This site, on a DUF86 domain-containing protein from the Bacteroidota/Chlorobiota group, mixes greasy helical surface with charged side chains. A binder has to cover the former while finding partners for the latter.

Target: MSKRKPDVYLQDILESIKHIQTFLDGVSENEFYKNVEKQDAVLRRLEIIGEAVKHLPEEIRENHPDIPWRQIAGIRDIIIHEYFGVTLEMIWVVTTEDILDLKTKVEELIKSNH

Starting minibinder: GVDYDEVEDRLGDLYNEGLYYLELVIKYYREGDLESFREAVRDFYDVYNRFMELGDFLYSKRPAAVKFLSKYANMAKRFVEELERRVQ

Predicted complex (target, then binder):
Amino acid sequence: MSKRKPDVYLQDILESIKHIQTFLDGVSENEFYKNVEKQDAVLRRLEIIGEAVKHLPEEIRENHPDIPWRQIAGIRDIIIHEYFGVTLEMIWVVTTEDILDLKTKVEELIKSNH
Amino acid sequence: GVDYDEVEDRLGDLYNEGLYYLELVIKYYREGDLESFREAVRDFYDVYNRFMELGDFLYSKRPAAVKFLSKYANMAKRFVEELERRVQ
Repeated sequence: MSKRKPDVYLQDILESIKHIQTFLDGVSENEFYKNVEKQDAVLRRLEIIGEAVKHLPEEIRENHPDIPWRQIAGIRDIIIHEYFGVTLEMIWVVTTEDILDLKTKVEELIKSNH
Repeated sequence: GVDYDEVEDRLGDLYNEGLYYLELVIKYYREGDLESFREAVRDFYDVYNRFMELGDFLYSKRPAAVKFLSKYANMAKRFVEELERRVQ
């Protein structure tokens, strides 16, 4: 078991979430729907999060079943099809609800030395 | 015994199939093809209902996965219902 890799990927997840929070700072839901550049930036960060999750050791995922790891790993496929109203609403909810929940849980995971 | 990883994969497959039919619903709505629209809506609801049934079965063992996917499946269903209202 190698422990040197998990902290890198967990930190990549946190950094990507912090970037999303910065992109959306002071941005309303209606403003987000009209801003293709912010939409694309958020989607790219969600992809980075999903890829980082795929690199986590299985043990970490098994020990934290309260996190929907499989769905997060494929998060782009869950919410990205075309830029229709429902797709944009899904992106907004993921970034304002699920990503914040993930941030809290990953921070706890790092503090507990997973 | 039951392979809950396999059941979770099937739940994800049903979710993705639902999104496929949602895309058809939107396409036919924009084209004004009401017969194809109605067929796609029926297919969406059939898959949605199967998704919900499998999710109810899986919930006790994989609540995080079911909660996550159900949130977005329900958003898709509300959008289909809205498009149906617009064609009335």

The binder's first helix meets target R70, I78 and H81, while its third lies along target P68, M90, V93 and V94, beside the acidic E97 and D98. All structures and binding effects here are computed, so treat them as plausible guesses that nobody has measured. Each variant makes swaps in the incumbent, the best binder so far.

## Variant 1: A65L and M75E

A65L with M75E — predicted call: much worse. The model cannot settle on a bound arrangement. Binder A65 only grazes target P68 and Q71, while M75 rests against target E89, M90 and V93. Leucine may crowd its spot, or glutamate may repel E89; the pair cannot tell us which.

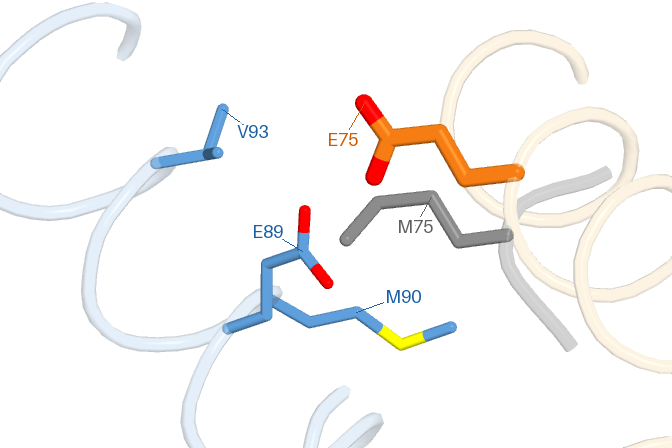
M75E near target E89, M90 and V93, with the old side chain gray, the new one orange and target residues blue. Dashes in these pictures mark polar contacts in a single prediction; the text follows the consensus of the predictions, so the two can differ.

## Variant 2: E23S and Y72M

Carrying E23S and Y72M, the binder is expected to attach more firmly. S23 gives up contact with target H81. M72 loses tyrosine's hydrogen bonds to target D98 and the V94 backbone but still touches M90 and V94, and binder F68 now reaches target I75 and V94. Flexible methionine may let the hydrophobic face seat better, though neither swap is isolated. Both carry forward.

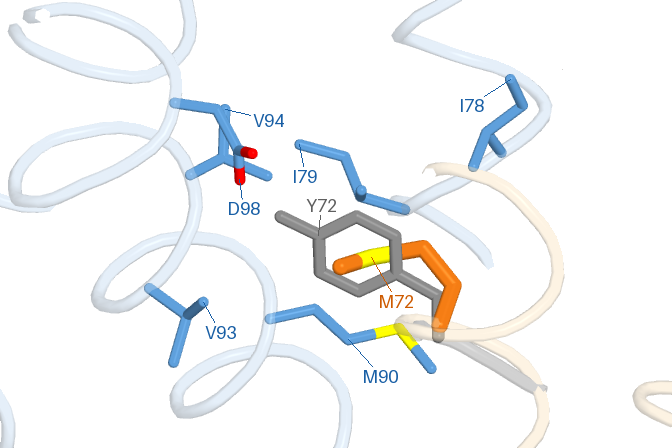
Y72M with target I78, I79, M90, V93, V94 and D98.

## Variant 3: Y15F and L58I

Predicted binding by the Y15F/L58I variant trails the incumbent's. F15 still touches target I78 but lacks the hydroxyl that bonds to its backbone. Position 58 has no lasting target contact either way, so I suspect the hydroxyl, although L58I could matter within the fold.

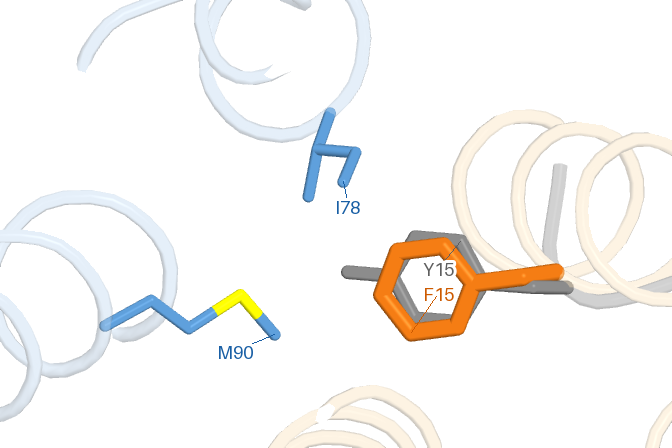
Y15F beside target I78 and M90.

## Variant 4: Y15H and F68T

With Y15H and F68T, modelled binding weakens sharply, and no reliable complex emerges. Binder F68 normally spans target P68, Q71, I75, I78, V94 and D98, which small, polar threonine is unlikely to cover. Histidine may also fall short of the target I78 backbone.

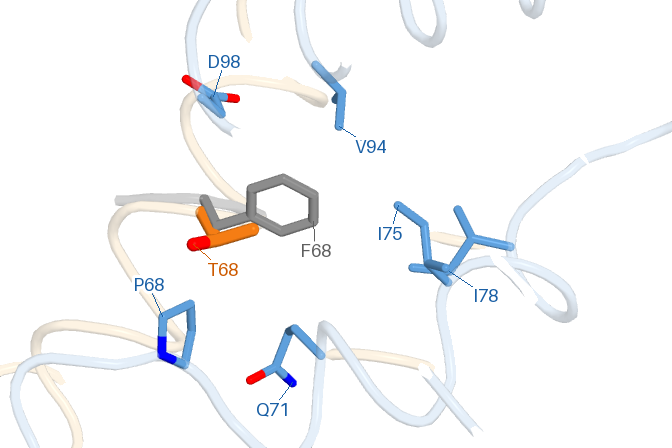
F68T among target P68, Q71, I75, I78, V94 and D98.

## Variant 5: E8W and A65L

E8W with A65L — computed call: much worse. Again the docking is uncertain. Tryptophan cannot reproduce E8's salt bridge to target R70, and its hydrogen bond to target Q71 is at risk too. A65L has now accompanied this result twice, but never alone.

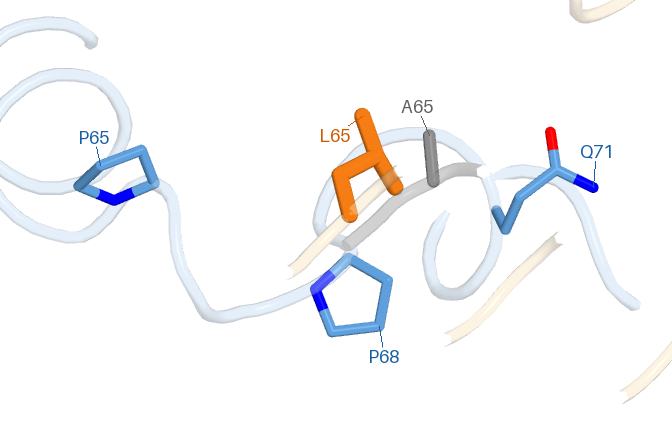
A65L near target P65, P68 and Q71.

## Variant 6: Y15E

Carrying Y15E, the binder is predicted to attach far less firmly. Glutamate loses both the hydrogen bond and the packing at target I78, and merely brushes target M90. Binder L69 also leaves I78. A short, charged side chain seems a poor match for this greasy patch.

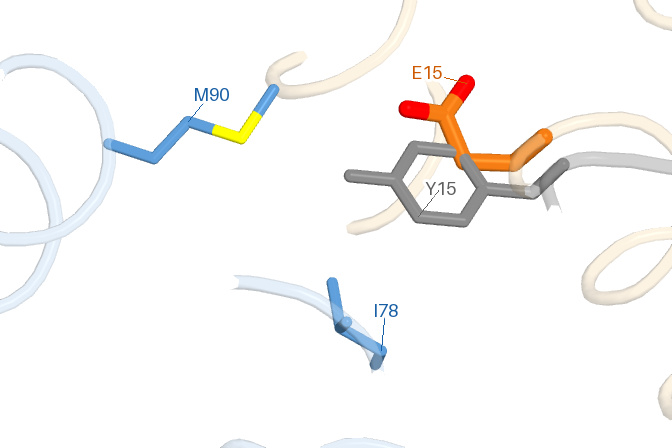
Y15E beside target I78 and M90.

## Variant 7: A64F

Expected binding by the A64F variant falls far behind the incumbent's. Alanine nestles against target loop residues D66, I67 and P68, whereas phenylalanine keeps only D66. The ring probably has no room here.

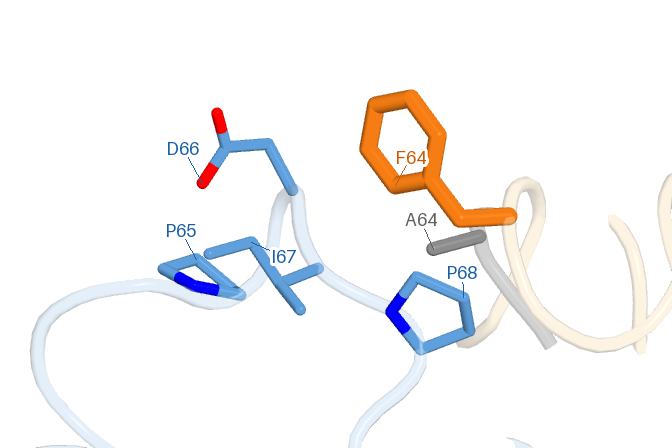
A64F at the target loop of P65, D66, I67 and P68.

## Variant 8: L19M and F79K

With L19M and F79K, predicted binding improves. M19 still touches target H81, K79 still touches target V86, and binder D5 regains a salt bridge to target R70. Lysine may suit the nearby target E89, but no salt bridge appears there, and the contacts leave the gain largely unexplained. Both swaps join the incumbent.

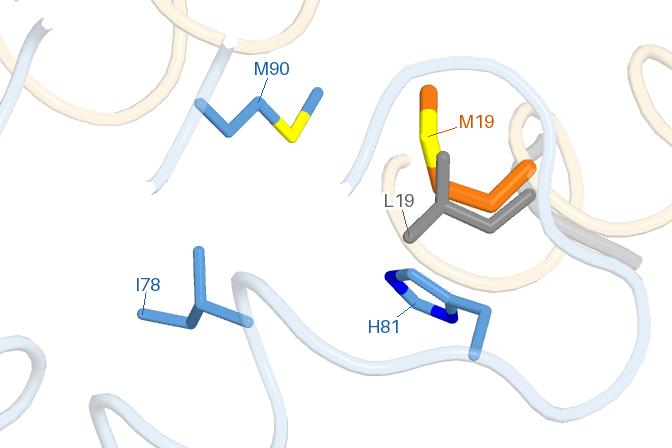
L19M with target I78, H81 and M90.

## Variant 9: Y15I

Y15I — modelled call: much worse. Isoleucine makes only glancing contact with target I78 and H81 and cannot form the backbone hydrogen bond. Binder E8 also loses its salt bridge to target R70. Hydrophobicity alone apparently cannot replace tyrosine's reach and hydroxyl.

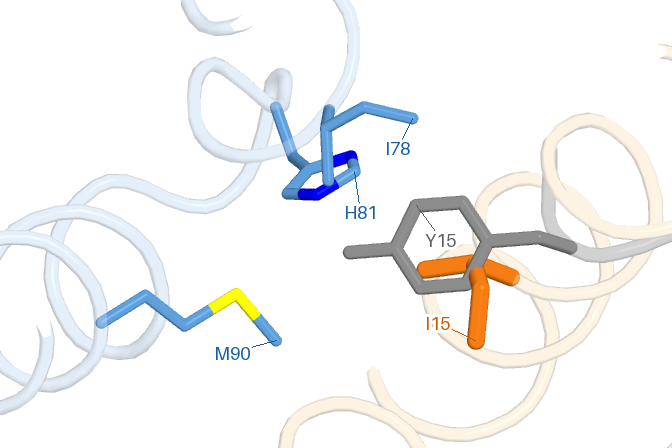
Y15I with target I78, H81 and M90.

## Variant 10: M75Q

Carrying M75Q, the binder is expected to attach about as firmly as before. Glutamine loses target E89 but keeps M90 and V93, suggesting that a neutral side chain of similar length suffices. The incumbent keeps methionine.

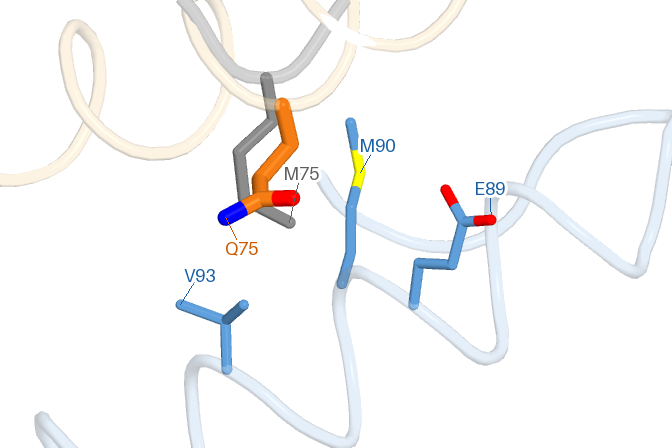
M75Q against target E89, M90 and V93.

## Variant 11: Y15F and F68L

Computed binding by the Y15F/F68L variant trails the incumbent's badly. F15 touches target I78 and M90 without the hydrogen bond. L68 only skims target P68, Q71, I75 and D98, and loses I78 and V94. The drop exceeds that of the earlier Y15F variant, hinting that the ring at 68 matters.

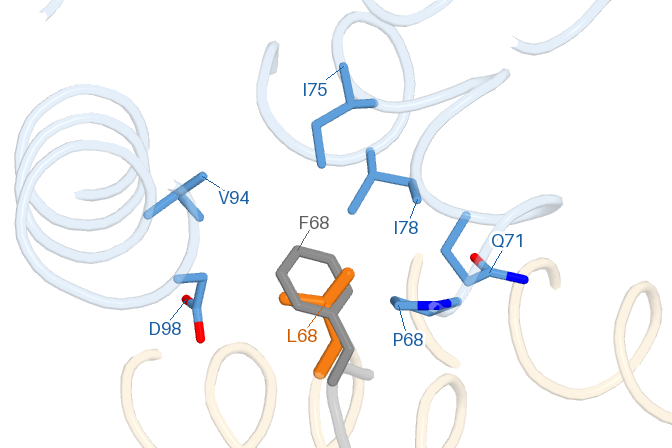
F68L among target P68, Q71, I75, I78, V94 and D98.

## Variant 12: Y15A and M75I

With Y15A and M75I, predicted binding weakens greatly. Binder I75 retains methionine's contacts with target E89, M90 and V93, but A15 no longer holds on to the target. Losing tyrosine is the likelier cause.

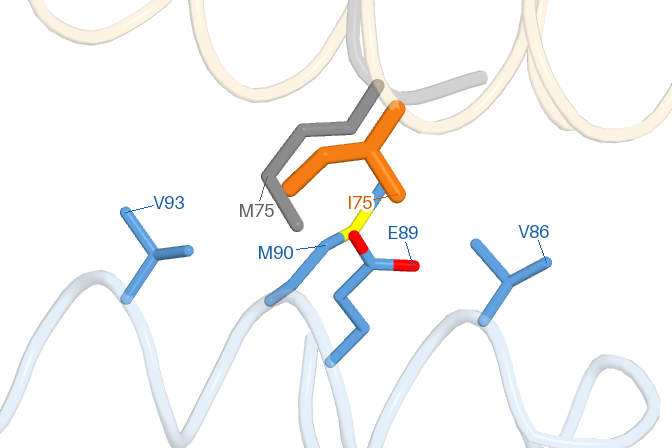
M75I with target V86, E89, M90 and V93.

## Variant 13: E8N and K71A

E8N with K71A — predicted call: much worse. N8 keeps the hydrogen bond to target Q71 but loses the salt bridge to R70. A71 gives up lysine's salt bridges to target E97 and D98 and its contact with V93. Charge pairing vanishes on both helices, so either swap could be responsible.

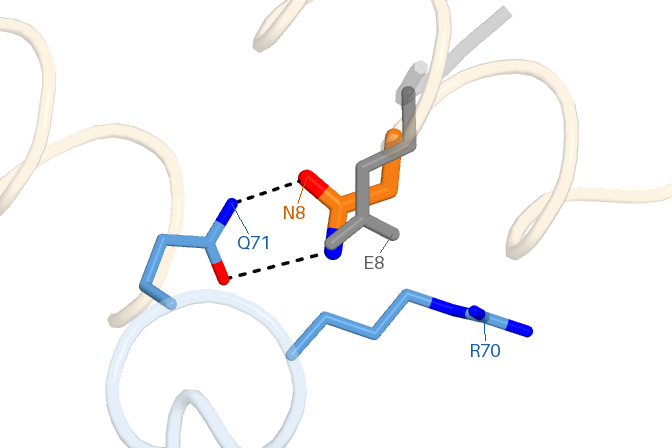
E8N beside target R70 and Q71.

## Variant 14: A64G

Carrying A64G, the binder is predicted to attach more firmly. Alanine's contacts with target D66, I67 and P68 give way to a main-chain hydrogen bond with target P65. Binder Y15 also gains a hydrogen bond to target H81, and binder I26 and R30 reach target Y83. Removing the methyl presumably lets the backbones approach, which fits the phenylalanine result. G64 carries forward.

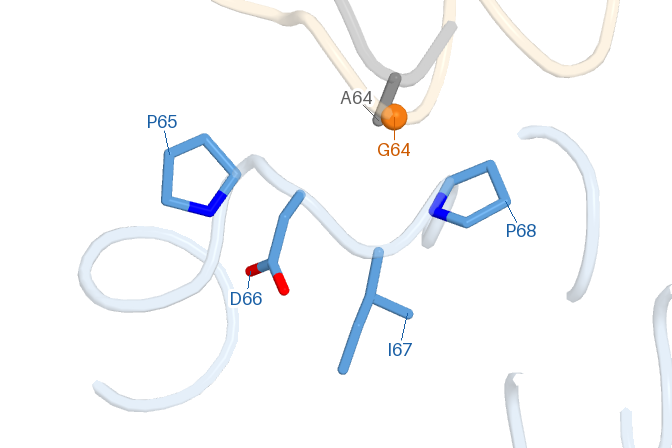
A64G at the target loop of P65, D66, I67 and P68.

## Variant 15: Y15F

Modelled binding by the Y15F variant trails the incumbent's. The ring stays against target I78, but the hydrogen bonds to its backbone and to target H81 disappear, along with the packing against H81. This swap removes only the hydroxyl, making it the cleanest evidence for that group's value.

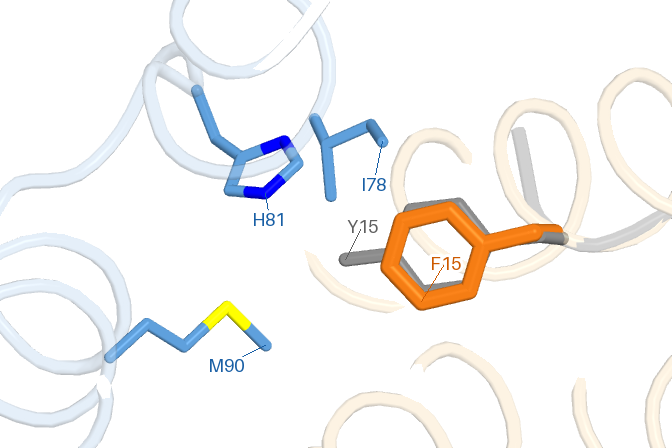
Y15F with target I78, H81 and M90.

## Variant 16: K71F

With K71F, expected binding weakens sharply. Phenylalanine touches target V93 but forfeits the salt bridges to E97 and D98, and binder Y15 loses target H81. This acidic edge seems to need a positive partner more than extra grease.

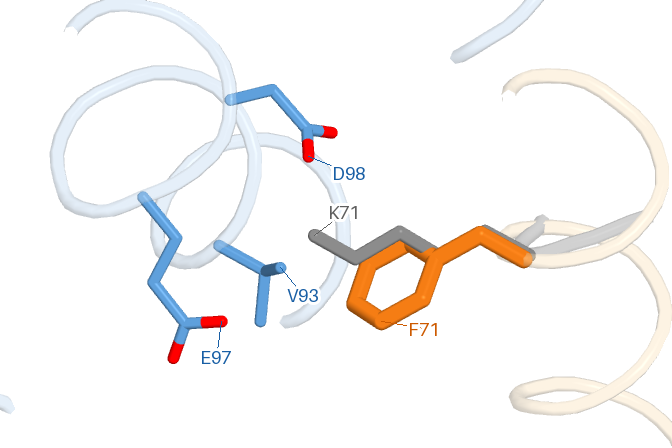
K71F near target V93, E97 and D98.

## Variant 17: Y15V and L22R

Y15V with L22R — computed call: worse. V15 loses tyrosine's hold on target I78 and H81. R22 keeps leucine's contact with target V86 and adds a hydrogen bond to the backbone of target F84. That may cushion the loss, since Y15I fared worse, but L22R is never tested alone.

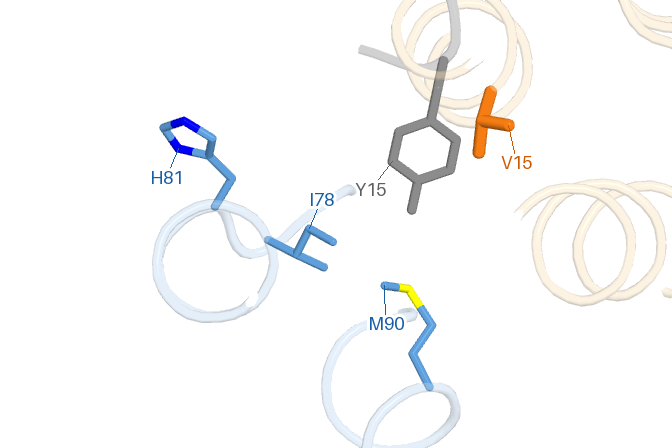
Y15V with target I78, H81 and M90.

## What this target wants

The best design is variant 14, carrying L19M, E23S, A64G, Y72M and F79K. It is predicted to bind far better than the start, with a confidently modelled interface.

Final sequence: GVDYDEVEDRLGDLYNEGMYYLSLVIKYYREGDLESFREAVRDFYDVYNRFMELGDFLYSKRPGAVKFLSKMANMAKRKVEELERRVQ

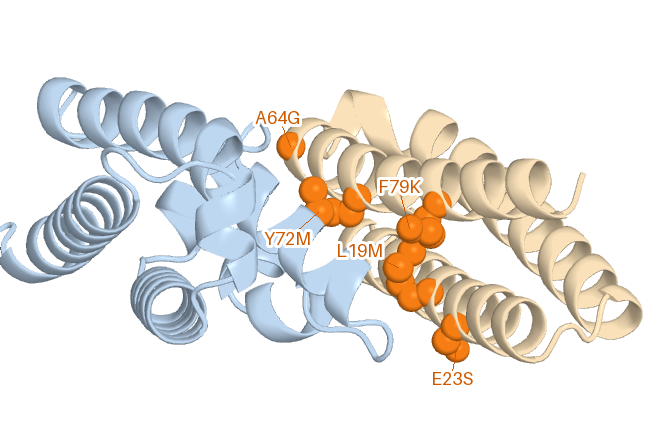
The final complex, with the target pale blue, the binder pale orange and side chains that differ from the start as orange spheres.

The predictions favor tyrosine at binder position 15, where its ring meets target I78 and its hydroxyl bonds to the I78 backbone and H81. They favor glycine at 64 against the target loop, and lysine at 71 facing target E97 and D98. On evidence from paired swaps, they also favor phenylalanine at 68 across the hydrophobic patch and an acid at 8 near target R70.

Methionines at 19 and 72, serine at 23 and lysine at 79 arrive in favorable pairs, so their individual value is unknown. Position 75 accepts methionine or glutamine. The predictions argue against replacing Y15, adding bulk at 64 or removing the charge at 71 and, less certainly, against shrinking F68 or enlarging A65.